Mutating an antibody Fv against a pyrrolidone-carboxylate peptidase

The starting design was an antibody Fv that sat with its VH against a target loop and its VL against neighbouring helices, loops and a strand. The target was a pyrrolidone-carboxylate peptidase from Alphaproteobacteria. All structures and effects on binding described here were computed, not measured.

Target sequence: MRHTVKTILVTGFSPFPGAPVNPTEKLMRRLPKRLGRNRSGACFVFHVLPTTWAGRWQVTEKLRLEIRPDAIVHFGVDGTRRTLNIETRAVNRATRVRPDAEGHSPGRPELGSGQQRARSATLPGRALLRAAGTAGAPAALSTDAGTYLCNATLWDSLGSGIPSIFVHVPSLPRGRRDRRPPFHVIEDAAVRLLQETARRLR

Starting design: VH: EVQLVQSGAEVKKPGASVKVSCKASGYTFTEKVMHWVRQAPGQGLEWMGRIFPDSGKTNYAQKFQGRVTMTRDTSISTAYMELSRLRSDDTAVYYCARSILDYWGQGTLVTVSS VL: QSVLTQPPSVSEAPRQRVTISCSGSSSDFESGFFHWYQQLPGKAPKLLIYYNFLRAAGVSDRFSGSKSGTSASLAISGLQSEDEADYYCAAVDHSKAATVFGGGTKLTVL

Structure prediction before any mutation:
């Protein structure tokens, strides 16, 4: 009988043009305190990815190789969202009209050179959606992670064969009439989602 | 093979201007930001600014704002840094470096002496 | 005014391990990505470590990087005489869209 602790790699992103405050960066700092050791038999490893085309791939690839995680959950901000969106699909496109945080653009409009046009998430999106909902977070499934760094990151992790999913979070509310979820709701939802991920790896 | 080749050493008098060039090869020039960094004799590295070659947009270190101008010519994959109203403490080696400063030019010594 | 502080010099015997620190003055460096450069006398700087812990191509695995909070460290194990150089850390200050260098550390191998 194997007594291995499952390891879950969890990532967020640093600030970038259009998101000078990235709640997923704060999330990576706060979640270790909320997710106690050996809970559900899982070890969570948290990292913030650079918001650059080359750097997000290089850092994530290194982390996958060193940690050898059993699952990967990526978090990213999308200011166009009003809810948490659990992304179930990545596409083989890289926008060349939106430079990254260091002003760089991808060399080609496609992430991979093969015939594959899309990759499906390999963690159970519906179960994770339900788990996030138990924290009272407004959440939905999505098949459109865009064609920028978030989509590219999910695409690469799915290509590794490690069970992976991406969670888009909305920008934090700006003032009392903004109905987007406050940070503590996002944090609670992430805790529940990650606990469910750990439960599913057993 | 990425290469950044800079223009040759220059001697200038106080009050003059200098323009250093940096010719890039081995990659797509417009995809990577270009930085300028200087190093006075016996001193550390000092960031001067950067240029985004696709748009021509720049960010300058506050210390050099108003004296430095960074430009580029995308047709010849060349970046330029011009520093005006030179004074003796501008004597330094000036480097171009791309992206996360992963490749550096050979450096250009600019000497400012009366 | 963001500052990265390095010790001016460190020294250690051959085959030993040395650590060079880089301390950020601002909480903004909590989210920072640190890069490390080696500068041999009379030469341009050379990238060693990027994004806190990635090794540049051709750099020996004797070099490693790490980050904790607003501080970063470069470790060099199995010290050799050719490691004698100046070492610089760098990070981006996002609020000013500027790169900040540490003051540099001269490494001497005794």
């Amino acid at each position: 009988m194997r007594h291995t602790v499952k390891t879950i790699l969890v990532t967020g992103f640093s600030p970038f043009p259009g998101a000078p405050v990235n709640p997923t960066e704060k999330l990576m700092r706060r979640l270790p305190k909320r997710l106690g050791r050996n809970r559900s038999g899982a070890c969570f490893v948290f990292h913030v990815l650079p918001t650059t085309w080359a750097g997000r791939w290089q850092v994530t690839e290194k982390l996958r190789l060193e940690i050898r995680p059993d699952a990967i959950v990526h978090f990213g901000v999308d200011g166009t969202r009003r809810t948490l969106n659990i992304e179930t699909r990545a596409v083989n496109r890289a926008t060349r009209v939106r430079p990254d945080a260091e002003g760089h653009s991808p060399g080609r409009p496609e992430l991979g050179s093969g015939q594959q046009r899309a990759r499906s998430a390999t963690l159970p999106g519906r179960a994770l959606l339900r788990a996030a909902g138990t924290a009272g977070a407004p959440a939905a499934l999505s098949t459109d992670a865009g064609t920028y760094l978030c989509n590219a990151t999910l695409w690469d992790s799915l290509g590794s064969g490690i069970p992976s999913i991406f969670v888009h979070v909305p920008s934090l509310p700006r003032g009392r009439r903004d109905r987007r979820p406050p940070f503590h709701v996002i944090e609670d939802a992430a805790v529940r989602l990650l606990q469910e991920t750990a439960r599913r790896l057993r | 093979e990425v290469q950044l080749v800079q223009s040759g050493a220059e001697v200038k008098k106080p009050g003059a201007s200098v323009k250093v060039s940096c010719k890039a090869s081995g990659y797509t020039f417009t995809e990577k930001v270009m930085h300028w960094v200087r190093q006075a004799p016996g001193q550390g590295l000092e960031w001067m600014g950067r240029i985004f070659p696709d748009s021509g947009k720049t960010n300058y270190a506050q210390k050099f704002q108003g004296r430095v101008t960074m430009t580029r010519d995308t047709s010849i994959s060349t970046a330029y840094m011009e520093l005006s109203r030179l004074r003796s403490d501008d004597t330094a080696v000036y480097y171009c470096a791309r992206s996360i400063l992963d490749y550096w030019g050979q450096g250009t010594l600019v000497t400012v002496s009366s | 005014q963001s500052v990265l502080t390095q010790p001016p010099s460190v020294s250690e015997a051959p085959r030993q391990r040395v650590t060079i620190s880089c301390s950020g003055s601002s909480s903004d460096f909590e989210s920072g990505f640190f890069h490390w450069y080696q500068q041999l006398p009379g030469k341009a700087p050379k990238l060693l470590i990027y994004y806190n812990f990635l090794r540049a191509a051709g750099v020996s695995d004797r070099f490693s990087g790490s980050k904790s909070g607003t501080s970063a460290s470069l470790a060099i194990s199995g010290l050799q005489s050719e490691d004698e150089a100046d070492y610089y850390c760098a990070a981006v200050d996002h609020s000013k869209a500027a790169t900040v260098f540490g003051g540099g550390t001269k490494l001497t191998v005794l």

Numbering runs sequentially along each chain, and residues without a VH or VL label belong to the target. VH K32, V33 and S99 gathered around H104, while VL F33, Y51, F53 and L54 covered a surface including V48, P50, V59 and L63. Each mutant was compared with its parent, the best design up to then.

VH E31->W + VH K32->Y + VH S99->Y was predicted to impair binding severely. In CDR-H1, VH W31 lay against G107 in place of a salt bridge to R96, and VH Y32 scarcely reached H104. In CDR-H3, VH Y99 packed against H104 where serine had hydrogen-bonded. The pose shifted, suggesting that the rings were collectively too bulky.

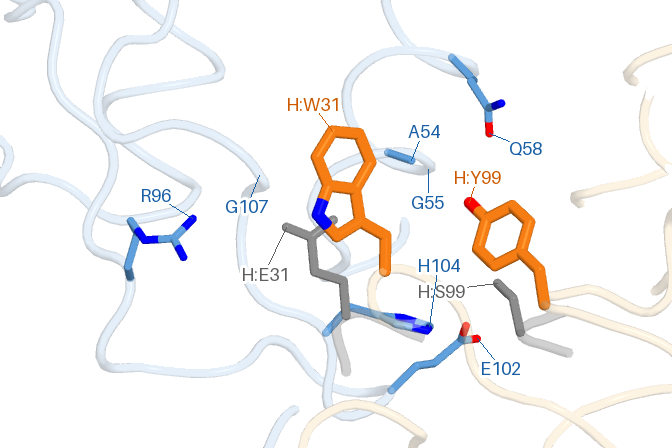
VH E31->W and VH S99->Y near R96, H104 and G107, with old side chains gray, new ones orange and target residues blue. These views use one predicted model apiece and draw its polar contacts as dashes; the text counts only contacts that most of the models share.

With VH F52->T + VL S31->K + VL Y50->G, predicted affinity hardly moved. VH T52 only grazed G103, VL K31 touched P15 as well as E25, and the framework position VL 50 lost Q58. The VH S99 hydrogen bond also disappeared, so these losses were either cheap or offset.

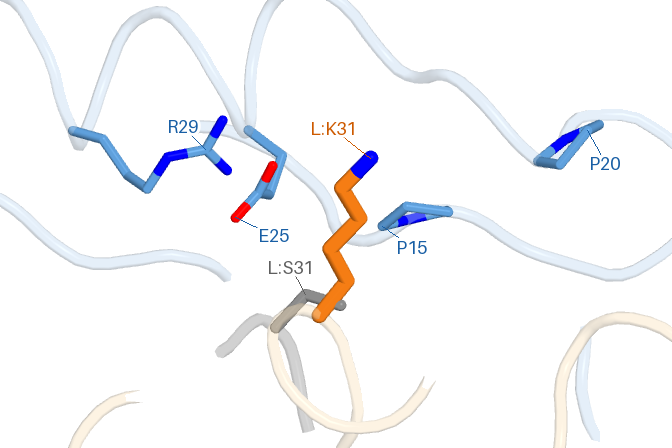
VL S31->K beside P15, P20, E25 and R29.

VH E31->K alone left the modelled interface about as good as before. It replaced the salt bridge with a positive charge near R96, so that bridge apparently contributed little.

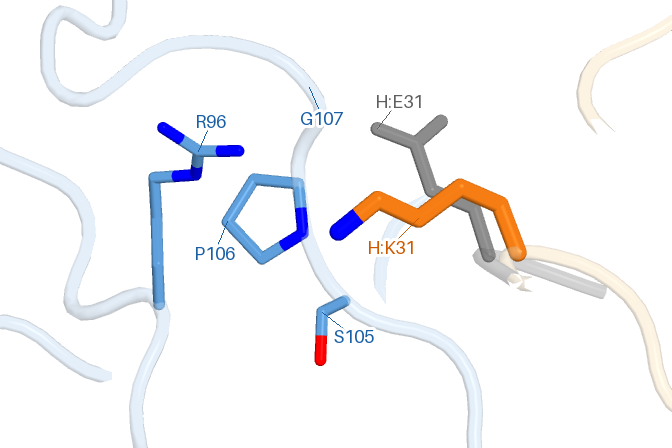
VH E31->K beside R96, S105, P106 and G107.

VL L54->G made the modelled interaction much weaker. This CDR-L2 leucine had rested on Q58, V59 and K62 along a target helix, and without it the Fv could not be placed reliably. Lost hydrophobic packing and a floppier loop were plausible causes.

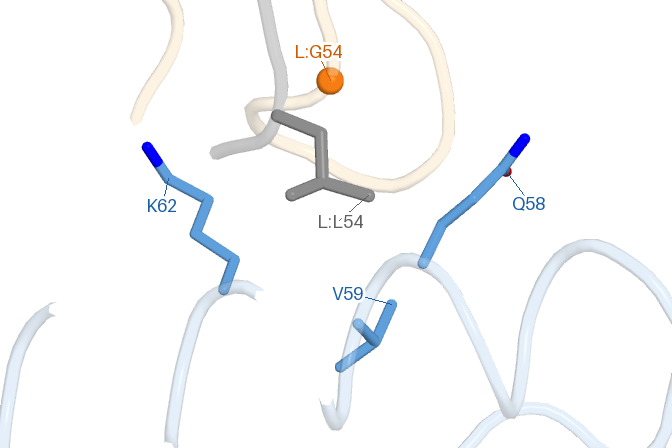
VL L54->G beside Q58, V59 and K62.

VL Y50->M had no appreciable effect on predicted binding. Methionine packed against Q58 as tyrosine had, suggesting that the ring was dispensable. The starting design remained the parent.

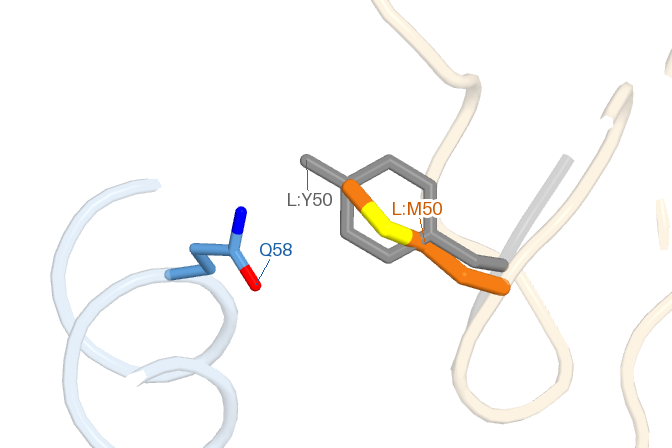
VL Y50->M beside Q58.

VH D54->K was predicted to strengthen binding, and became the parent. The CDR-H2 aspartate had made no lasting contact, and lysine merely brushed R96, too little to explain the gain.

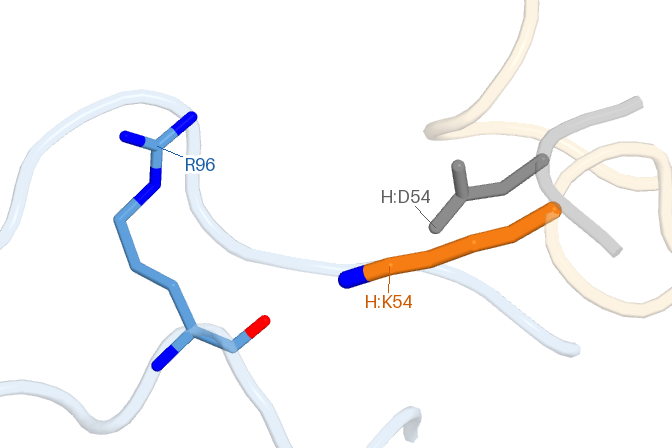
VH D54->K beside R96.

For VH E31->K + VH S99->G + VL F53->I, predicted affinity was lower. VH K31 again put like charge near R96, VH G99 could not keep serine's hydrogen bond to H104, and VL I53 held K62 but lost V59 and L63. Since the lysine had been harmless in the starting design, the other mutations were likelier culprits.

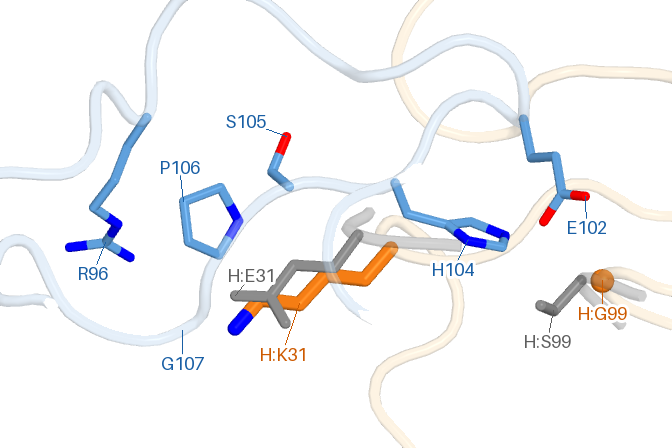
VH E31->K and VH S99->G near R96, E102 and H104 through G107.

The modelled interface deteriorated sharply with VH S99->F + VL S31->N. VH F99 traded the H104 hydrogen bond for packing, while VL N31, in CDR-L1, touched E25 and V48 but lost serine's hydrogen bond to E25. Crowding at VH 99 would fit the earlier tyrosine mutant, though neither ring was tested alone.

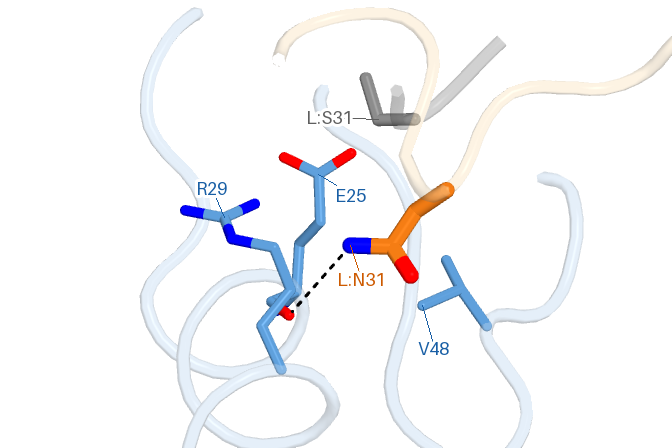
VL S31->N beside E25, R29 and V48.

VH E31->G + VH T58->P + VL L54->I was predicted to preserve binding, and the parent stayed. VH 31 remained at the fringe of the target loop, and VH 58 had no lasting contact either way. VL I54 gave up K62 but kept Q58 and V59, so another branched aliphatic residue seemed adequate.

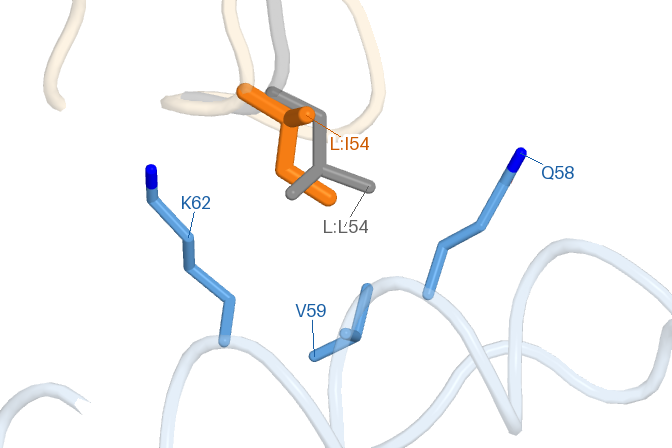
VL L54->I beside Q58, V59 and K62.

VH I100->V + VL H94->Q improved the modelled interface, and both were carried forward. VH V100 skimmed E102 as isoleucine had. In CDR-L3, VL Q94 just reached P15 and F16, where histidine had made no stable contact, while VL S31 lost its packing on E25. These small changes did not show which mutation helped, or why.

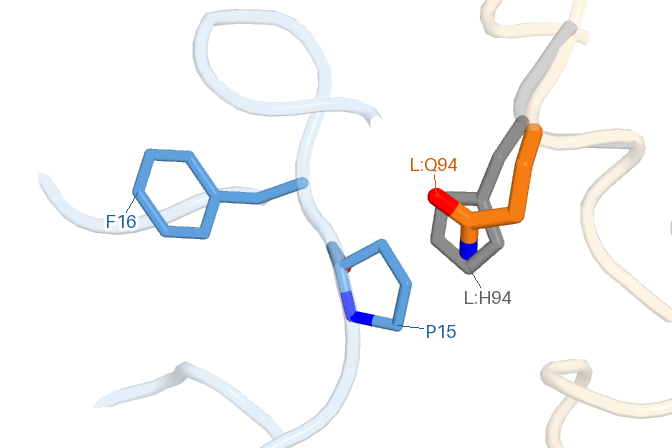
VL H94->Q beside P15 and F16.

Predicted affinity was far lower with VL L54->Y. Tyrosine retained V59 and K62 but lost Q58, and VL R55 moved away from K62. A long, flat ring probably fitted this helix less well than leucine or isoleucine.

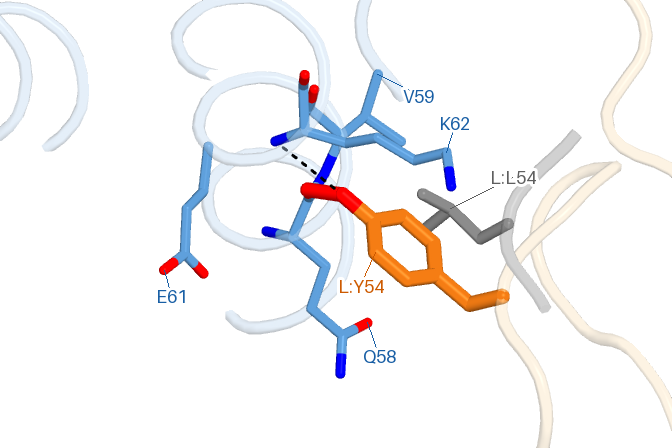
VL L54->Y beside Q58, V59, E61 and K62.

The modelled interaction got stronger with VH F52->N, which joined the parent. Phenylalanine had leaned on E102 and G103, whereas asparagine hydrogen-bonded to the G103 backbone. Glycine leaves its backbone accessible, which likely suited a small amide. VH V33 also gained packing on G103, and VH R50 on E102.

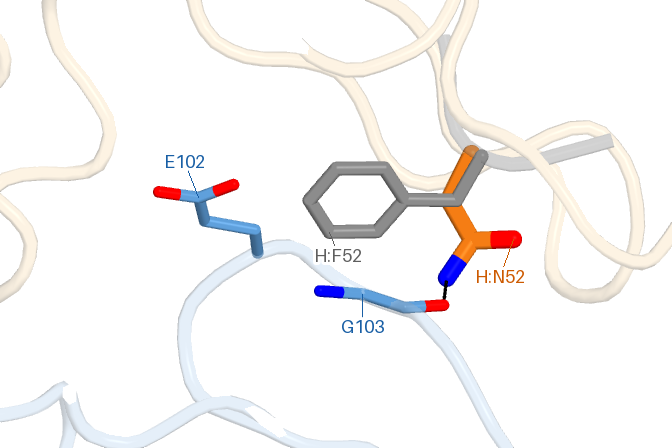
VH F52->N beside E102 and G103.

VH E31->L + VL G32->M + VL S95->A was predicted to improve binding, and all three were kept. Where glutamate had only grazed the loop, VH L31 packed on S105 and made a backbone-to-backbone hydrogen bond with it. VL 32 stayed out of steady contact, and VL A95 lay on P15 and F16 as serine had. The S105 contact was the most visible explanation, but it was not isolated.

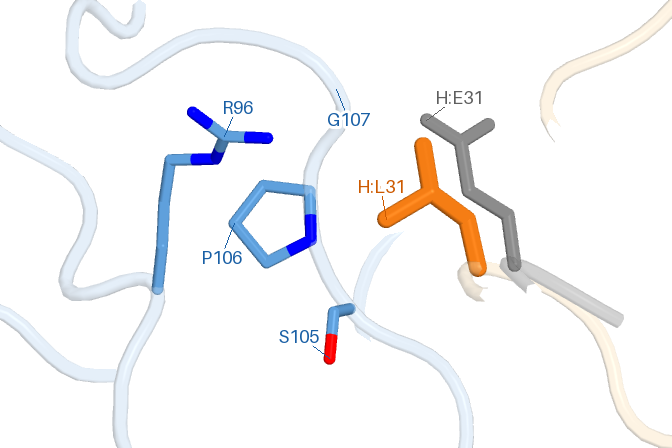
VH E31->L beside R96, S105, P106 and G107.

VH L31->K + VH V33->E + VL F34->V was predicted to weaken binding greatly, and was dropped. VH K31 lost the hold on S105. VH E33 lost valine's contacts with H104, including a backbone hydrogen bond, and sat against G103 and the like-charged E102. VH R50 also let go of E102. VL 34 made no steady contact either way. A disturbed grip on the loop seemed the likeliest cause.

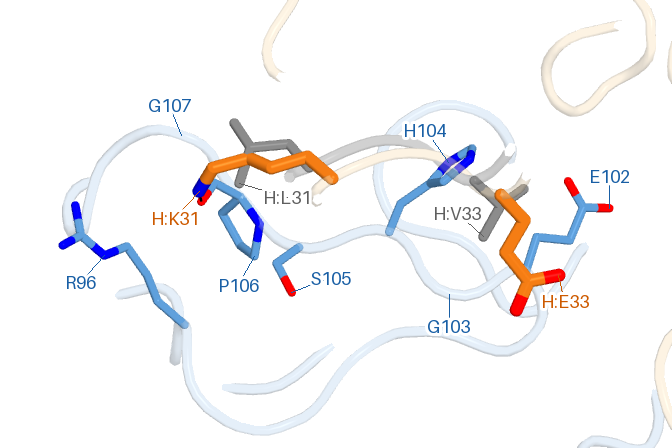
VH L31->K and VH V33->E near R96 and E102 through G107.

The best design overall combined VH E31->L + VH F52->N + VH D54->K + VH I100->V with VL G32->M + VL H94->Q + VL S95->A. Its predicted affinity was far higher than the starting design's, with a confidently modelled interface.

Final design: VH: EVQLVQSGAEVKKPGASVKVSCKASGYTFTLKVMHWVRQAPGQGLEWMGRINPKSGKTNYAQKFQGRVTMTRDTSISTAYMELSRLRSDDTAVYYCARSVLDYWGQGTLVTVSS VL: QSVLTQPPSVSEAPRQRVTISCSGSSSDFESMFFHWYQQLPGKAPKLLIYYNFLRAAGVSDRFSGSKSGTSASLAISGLQSEDEADYYCAAVDQAKAATVFGGGTKLTVL

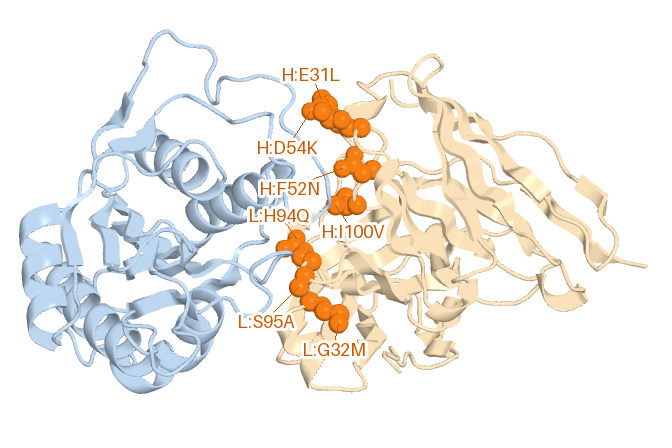
The whole final complex, with the target pale blue, the binder pale orange and side chains that differ from the start as orange spheres.

For this target, the predictions favored a close, hydrogen-bonded fit to the loop from E102 to S105, made by VH L31, V33, R50 and N52, with VH K32 against H104. In the final model, VH K54 also bonded to the R96 backbone, and VL Q94 to S14, T51 and E102. On the other side they favored a branched aliphatic residue at VL 54, and the best design kept the aromatic VL F33, Y51 and F53 around P50 and V59, although VL F33 and Y51 were never varied. VL 50 was forgiving, and the salt bridge to R96 was dispensable. The clearest things to avoid were glycine or tyrosine at VL 54. Replacing VH S99, especially with a ring, or putting an acid at VH 33 also went with weaker predicted binding, though only ever alongside other mutations.